Q: The target is a CN hydrolase domain-containing protein from Archaea.

Target sequence: MVRAVAVQTRPVGTSVKETIFRAVKQAKQAAEKDADIICLPEHWLPEKTIPSPMSPLPGLQSIAEEYGVVVVGGAFYEKVRGRLYLNSPVIGRDGEVVGRQPKIHLFHFEKKIAHPGNDYSVFQVNGFKVGVLVCYDVDFPEASRILTLKGADLLMCPSRIVRQGVEPWHQYVTIRSLENRIAVVAPNVYSPPLFTGYSLIVSLKEDPKMRISHPKMHVFKERREGIVIEDIDLALHARLRKERFADRRPETYLWN

Starting minibinder: MSEDKIKDMIEFLEMLLPDVDDYFEYVNDPENVESEDDVEDVVKNFLAYIDDQLFLFHLIFFS

Backbone model:
Amino acid sequence: MVRAVAVQTRPVGTSVKETIFRAVKQAKQAAEKDADIICLPEHWLPEKTIPSPMSPLPGLQSIAEEYGVVVVGGAFYEKVRGRLYLNSPVIGRDGEVVGRQPKIHLFHFEKKIAHPGNDYSVFQVNGFKVGVLVCYDVDFPEASRILTLKGADLLMCPSRIVRQGVEPWHQYVTIRSLENRIAVVAPNVYSPPLFTGYSLIVSLKEDPKMRISHPKMHVFKERREGIVIEDIDLALHARLRKERFADRRPETYLWN
Amino acid sequence: MSEDKIKDMIEFLEMLLPDVDDYFEYVNDPENVESEDDVEDVVKNFLAYIDDQLFLFHLIFFS
Repeated sequence: MVRAVAVQTRPVGTSVKETIFRAVKQAKQAAEKDADIICLPEHWLPEKTIPSPMSPLPGLQSIAEEYGVVVVGGAFYEKVRGRLYLNSPVIGRDGEVVGRQPKIHLFHFEKKIAHPGNDYSVFQVNGFKVGVLVCYDVDFPEASRILTLKGADLLMCPSRIVRQGVEPWHQYVTIRSLENRIAVVAPNVYSPPLFTGYSLIVSLKEDPKMRISHPKMHVFKERREGIVIEDIDLALHARLRKERFADRRPETYLWN
Repeated sequence: MSEDKIKDMIEFLEMLLPDVDDYFEYVNDPENVESEDDVEDVVKNFLAYIDDQLFLFHLIFFS
């Protein structure tokens, strides 16, 4: 069992410092509830932070180390060797950054600001493996399948989704969980009017008699910042995934 | 300045119009806003969002 938390942040658009303080406080609150892994949303920092002299990493790394919790820092713009990426940092329970997943499928004008990532990474954290789908990446079934075939046990999906896009986003997150037999932790931002949250965690339950897997959605429906907590049976998901993937026929997936 | 750059600039600015319309739809729906304090908070967040978009516009097209 892994206790996973999606953090629904509420940015303070006029203050980067206050935004970081509140997000770190929410991460601390999740850690105090014995979280094993915490995920923050996409674009939870104001855009004026590009390039930011104030990083959220020290505060998040401190929480990870103090509580022995894995922190996926959401996604925000980060300059790496002179190039700007929309990066999702993965922080291990010792407080060290294990790695970064750059967003692969940049959305709209993100393409004018940042360089896309070129590879999906799987990060070993405290006895399990984590993959990251940065928001729009979830729309592409190849992304979640590649991460799952690379051995991810759990997917993080840091997102910033406008209120009109929440329903199709929920459908994407749910089907990526179902088709890959993997749980997905998908935090969103709460910043009305445009971003109204509805952060979710999707995991699977199996009908033992019929051997049918059903998605279980835990959605945060309140109009505020908050957290979604689920205890995820990674062993169950790994068995379901092994059974489903045994029936794949990759030799038939080629086309020119 | 190229024609492609001007077209992109216009497209960026035109994308903000639906966001403004969405703001008015949100605040005029009594299911979304129950008090004057709720309206003030929504206005502050929306203006901060617009300010961020104008910052991105400058970064993309004038840097």

A: All structures and outcomes here are computed predictions, and none has been confirmed by experiment.

Q: Round 1 is F12I. The binder's F12, in helix 1, rests against target F109. What happens?

A: The edit is predicted to weaken binding, so the starting design remains the template, the best design so far. The variant cannot be placed reliably on the target, leaving its contacts unknown. An aromatic ring may suit target F109 better than a shorter, branched side chain.

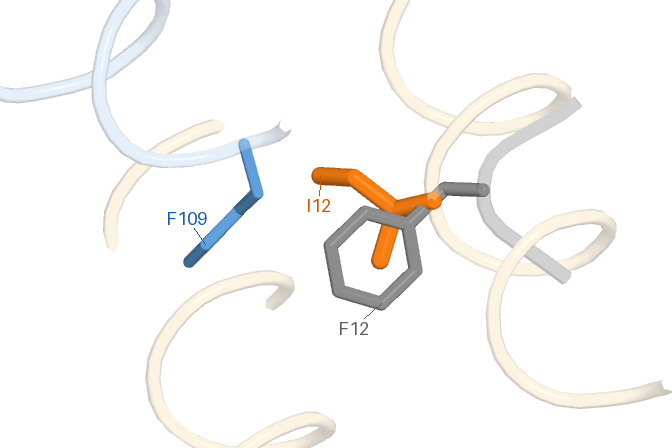
F12I beside target F109, with the old side chain gray, the new one orange and target residues blue. Throughout, dashed lines are the polar contacts of just the one model drawn; the text counts only contacts that most of the models share.

Q: Round 2 is Y26Q/D52P. Y26 lies against target P192 and P193, while D52, in helix 2, touches target P46 and E47 and hydrogen-bonds to the E47 backbone. How does it fare?

A: Predicted binding weakens greatly, and the template stays. No trustworthy pose emerges. Proline could disrupt helix 2, and glutamine lacks a ring to cover the target's prolines, so either could be responsible.

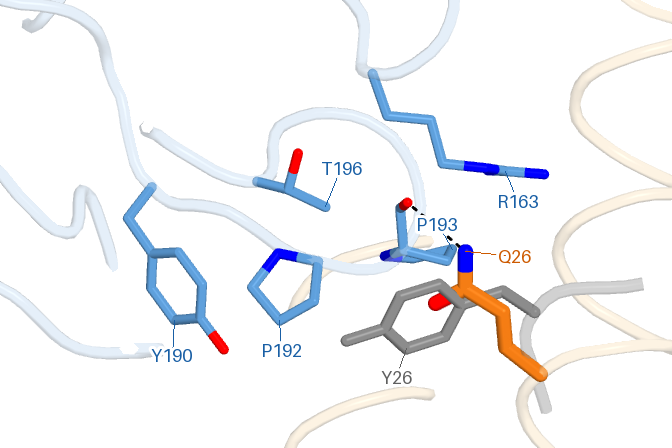
Y26Q with target R163, P192 and P193.

Q: What about D52R/I60E in round 3? It changes D52 again, along with I60, which contacts target F109, K112 and I113.

A: This pair is predicted to weaken binding severely and is dropped. Its placement is uncertain, but arginine may be too bulky here, and glutamate would bring charge to a largely hydrophobic patch.

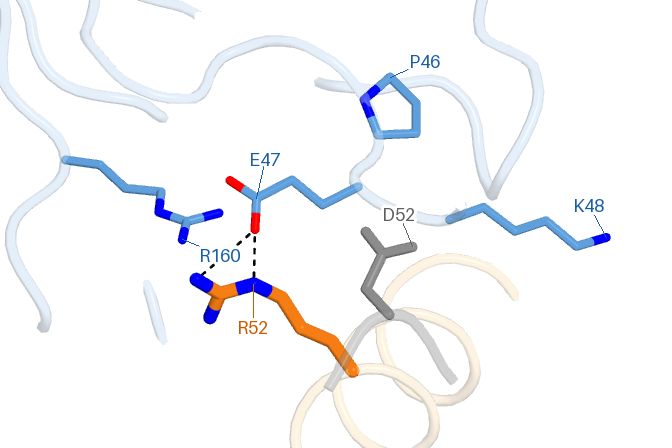
D52R with target P46, E47, K48 and R160.

Q: Round 4 is D22S, in helix 1. D22 forms a salt bridge with target R163, hydrogen-bonds to Q164 and touches L194. What follows?

A: D22S is predicted to strengthen binding greatly and enters the template. Serine hydrogen-bonds to target R163 and Q164, with a backbone hydrogen bond to R163 too, and binder F46 now reaches target L194. A small polar residue probably lets the helix settle closer, which can outweigh a salt bridge.

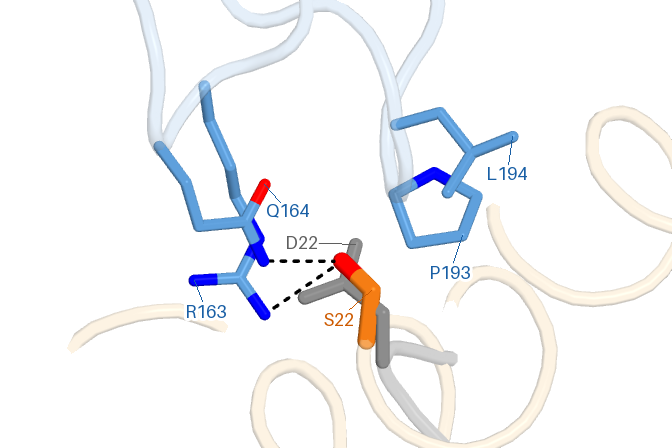
D22S with target R163, Q164, P193 and L194.

Q: Round 5 is E25L/D52H. In this template, E25 has a salt bridge to target R163, and D52 touches target P46, E47 and K48, close to E47's like charge. What is the result?

A: Modelled binding is much weaker, so neither edit stays. H52 hydrogen-bonds to target E47, but L25 has no stable target contact. Binder S22 loses its backbone bond to target R163 and its bond to Q164, and binder E11 leaves target F109. The disturbance around R163 may matter, though the edits cannot be separated.

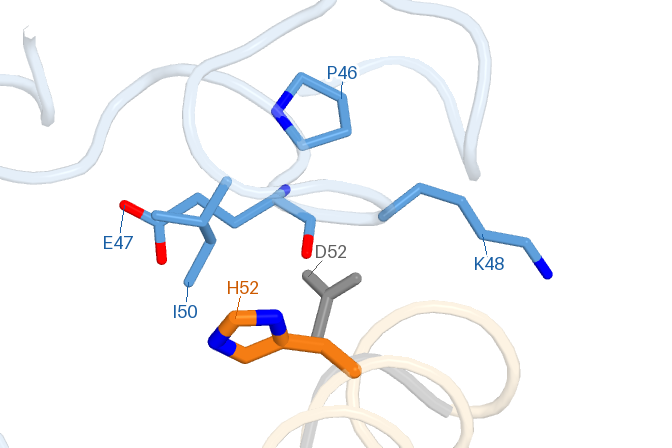
D52H with target P46, E47, K48 and I50.

Q: Round 6 is S22Y/N32Q. S22 hydrogen-bonds to target R163 and Q164, and N32, in the binder's loop, to target R223. How does that compare?

A: It is predicted to weaken binding sharply and is set aside. Q32 makes a backbone hydrogen bond with target R223. Y22 bonds to target R163 and leans on P193 and L194, but no longer bonds to Q164. Binder Y26, N45 and F46 lose their respective contacts with target R163, P192 and L194, suggesting that tyrosine props the surfaces apart.

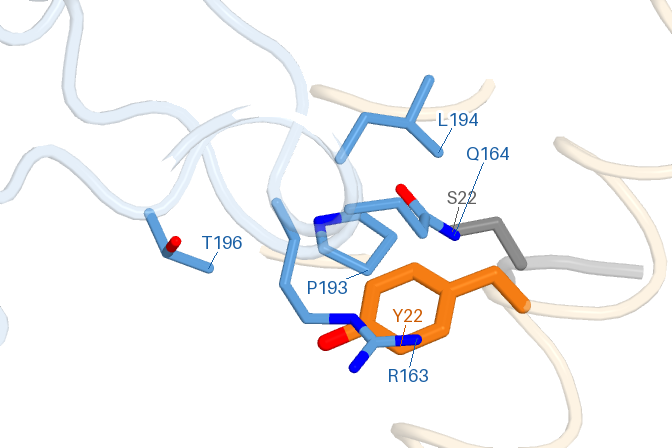
S22Y with target R163, Q164, P193 and L194.

Q: And L17Q/L56I in round 7? L17 has no lasting target contact, while L56 sits against target E47 and I113.

A: Predicted binding weakens, leaving the template unchanged. I56 keeps target E47 but loses I113, Q17 stays off the target, and binder E11 loses target F109. Either altered packing at 56 or a polar residue unsettling helix 1 could account for it.

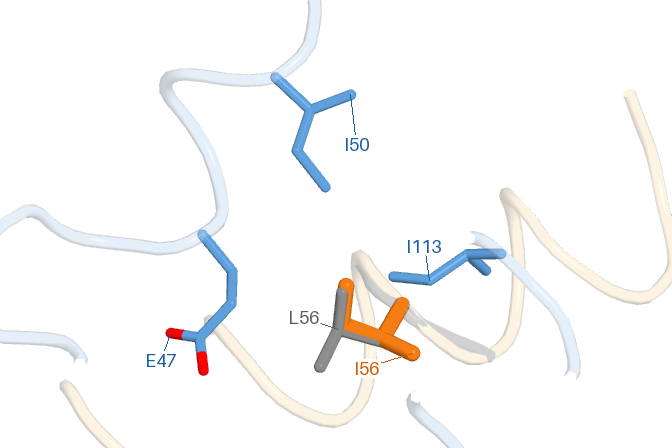
L56I with target E47, I50 and I113.

Q: Round 8 is S22A/L56F, replacing the serine bonded to target R163 and Q164 and the leucine on target E47 and I113. What does it do?

A: The pair is predicted to weaken binding substantially and is not kept. A22 only grazes target R163, P193 and L194. F56 adds target Y77 and F109, yet binder Y26 slips off target R163. Losing serine's hydrogen bonds is a plausible cause, though the larger ring could also fit poorly.

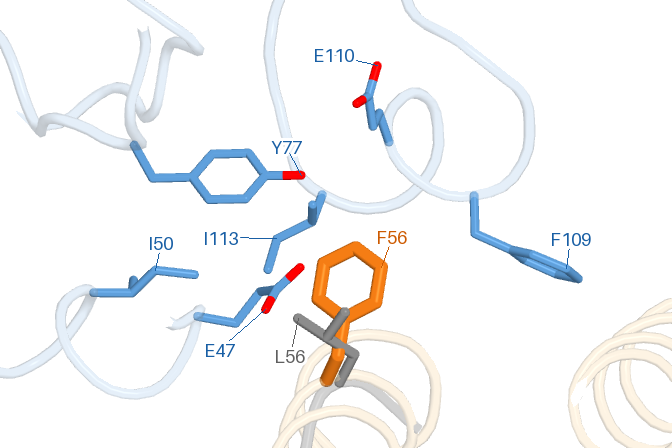
L56F with target E47, Y77, F109 and I113.

Q: Round 9 is V42A/V43T, in helix 2. V42 touches target P192 and P193, while V43 has no regular target partner. What is the outcome?

A: Together they are predicted to strengthen binding, and both join the template. A42 touches just target P193, T43 remains off the interface, and binder D51 stops packing against target K48. These contacts do not explain the gain, and neither edit can be credited alone.

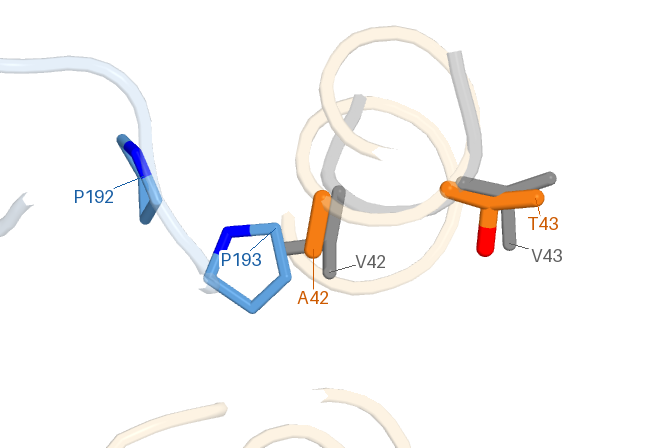
V42A/V43T with target P192 and P193.

Q: Round 10 is D52N. Here D52 touches target E47 and hydrogen-bonds to its backbone. Does the charge matter?

A: Predicted binding is essentially unchanged, so D52 stays. Asparagine bonds to the backbone of target K48 instead, and binder F55 gains target P51. The charge appears dispensable when size and hydrogen bonding are preserved.

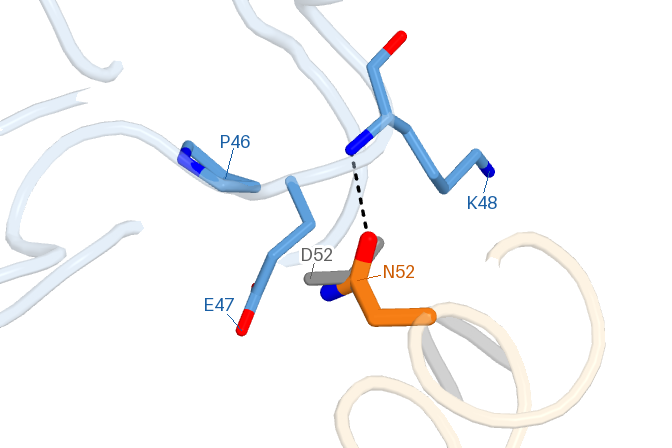
D52N with target P46, E47 and K48.

Q: Round 11 is D51E/I60L. D51 forms a salt bridge with target K48, and I60 meets target F109, K112 and I113. What changes?

A: Modelled binding holds about level, and the template stands. E51 keeps the salt bridge and reaches target T14, while L60 retains only target I113. Both edits may be tolerated, or their effects may cancel.

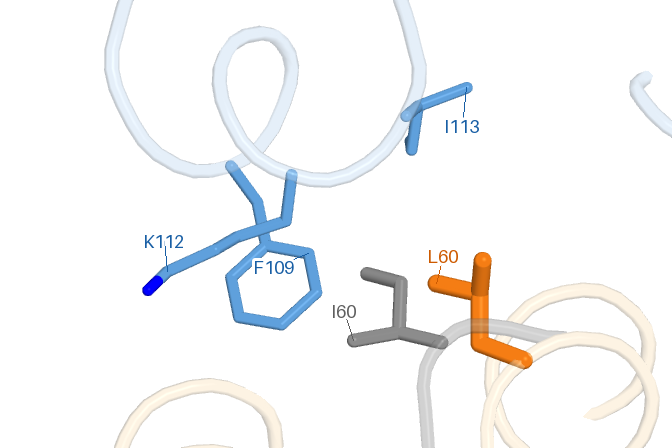
I60L with target F109, K112 and I113.

Q: How about F46L/L56V in round 12? F46 covers target P193 and L194, and L56 currently touches target E47.

A: There is no appreciable change in predicted binding, and neither is adopted. Both new residues keep those partners, and binder D52 adds a hydrogen bond to the target's K48 backbone. Smaller hydrophobic side chains seem sufficient here.

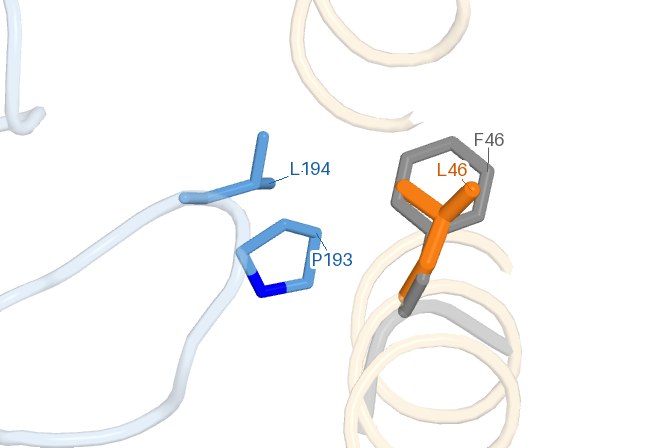
F46L with target P193 and L194.

Q: Round 13 is Y23A/Y49L. Y23 rests on target P193, and Y49 on target L194 and F195. How does it turn out?

A: The edits are predicted to weaken binding, so both tyrosines stay. A23 still touches target P193, while L49 holds target L194 but loses F195. The rings probably cover this target loop more fully, though which matters more is unresolved.

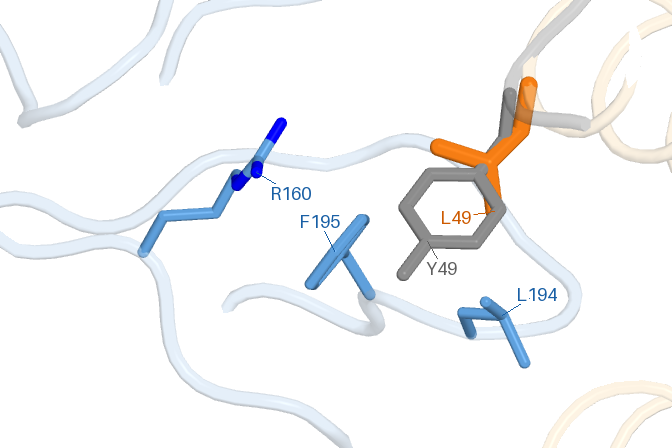
Y49L with target R160, L194 and F195.

Q: Round 14 is L56I by itself, at the leucine touching target E47. What is its effect?

A: Predicted binding stays about the same, and L56 is retained. Isoleucine touches target E47 and I113, while binder L59 loses target I50. This points toward L17Q as the liability in round 7, although the template has since changed.

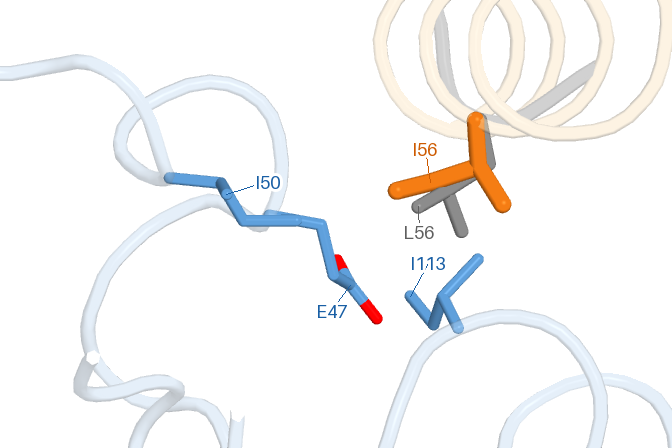
L56I with target E47, I50 and I113.

Q: Round 15 is P18A/F46I. P18, in helix 1, makes no consistent target contact, and F46 lies on target P193 and L194. What happens?

A: The combination is predicted to strengthen binding and becomes the template. I46 keeps the same partners, A18 stays off the target, and binder D52 gains a hydrogen bond to the target's K48 backbone. Replacing proline may steady helix 1, or isoleucine may fit better; neither edit is isolated.

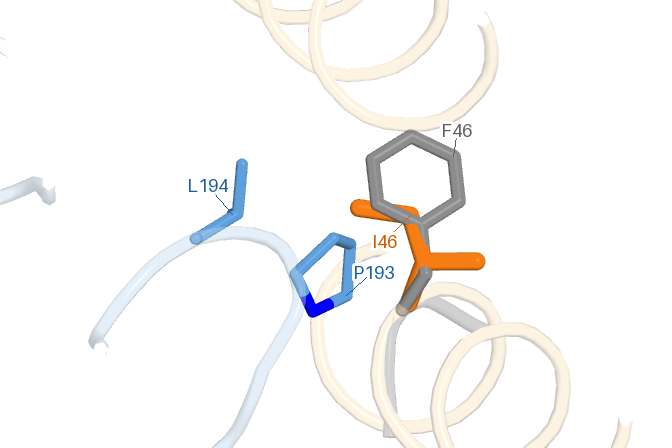
F46I with target P193 and L194.

Q: Round 16 is A48D, where alanine sits against target G13. How does aspartate do?

A: It makes little difference to predicted binding, so A48 remains. D48 touches target G13 and T14, and binder L56 picks up target I50. There seems to be room for aspartate, but no salt bridge rewards its charge.

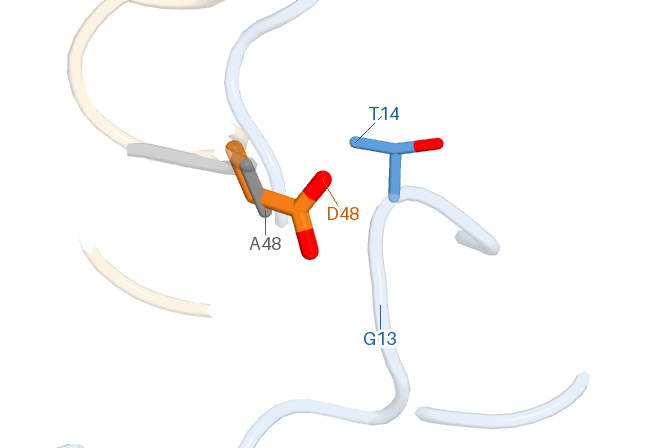
A48D with target G13 and T14.

Q: Round 17 is S22R/D51N. S22 hydrogen-bonds to target R163 and Q164, and D51 pairs with target K48. What results?

A: This is predicted to weaken binding, and the template is kept. R22 lies against target Q164 and L194 without serine's hydrogen bonds, N51 has no stable target contact, and binder D52 loses its bond to the target's K48 backbone. Positive charge near target R163 and the lost salt bridge could both contribute.

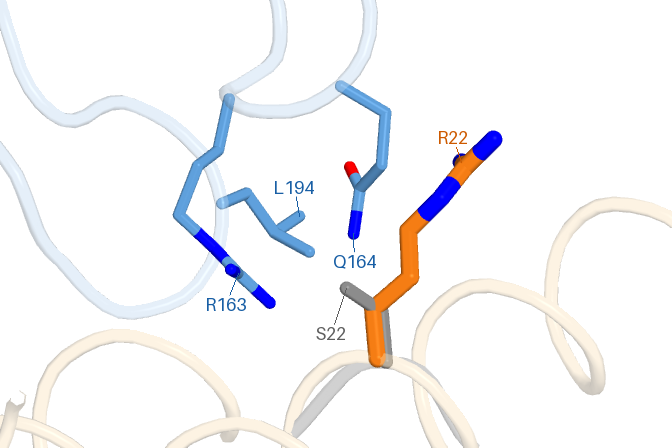
S22R with target R163, Q164 and L194.

Q: Which design ranks highest overall?

A: The one carrying P18A/D22S/V42A/V43T/F46I, which is predicted to bind far more strongly than the start and has a confidently modelled interface.

Its sequence: MSEDKIKDMIEFLEMLLADVDSYFEYVNDPENVESEDDVEDATKNILAYIDDQLFLFHLIFFS

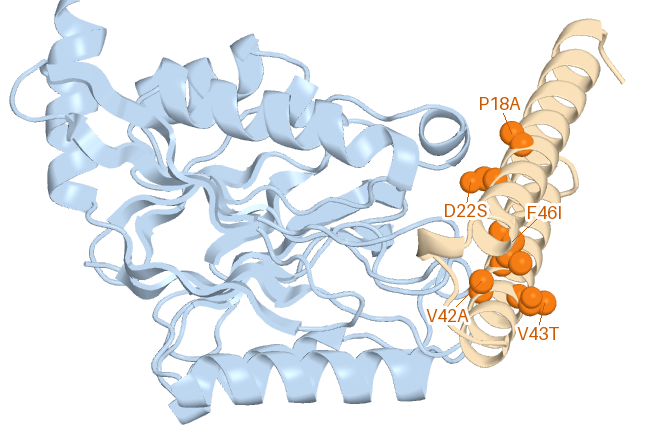
The whole final complex, with the target pale blue, the binder pale orange and side chains that differ from the start as orange spheres.

Q: What does this target want from a binder?

A: Most clearly, the predictions favor a small, neutral hydrogen-bonding residue at binder position 22, facing target R163 and Q164. Serine far outranks aspartate, and variants with alanine, tyrosine or arginine all fall behind it, though each carries another edit.

Over the target's loop from P192 to F195, they favor broad packing, with binder tyrosines at 23, 26 and 49 and a hydrophobic residue at 46 that need not be aromatic. A42 with T43, and A18 with I46, are favored as pairs.

At target E47 and K48, the favored binder has a short polar residue at 52, aspartate or asparagine, to bond with the backbone, and an acidic residue at 51. Around target F109 and I113, it keeps F12 and aliphatic side chains at 56 and 60, with some freedom of shape at the latter positions.

The predictions argue against isoleucine at 12. With less certainty, since the evidence comes from paired edits, they also discourage proline, arginine or histidine at 52, glutamate at 60, glutamine at 17 and removal of the interface tyrosines.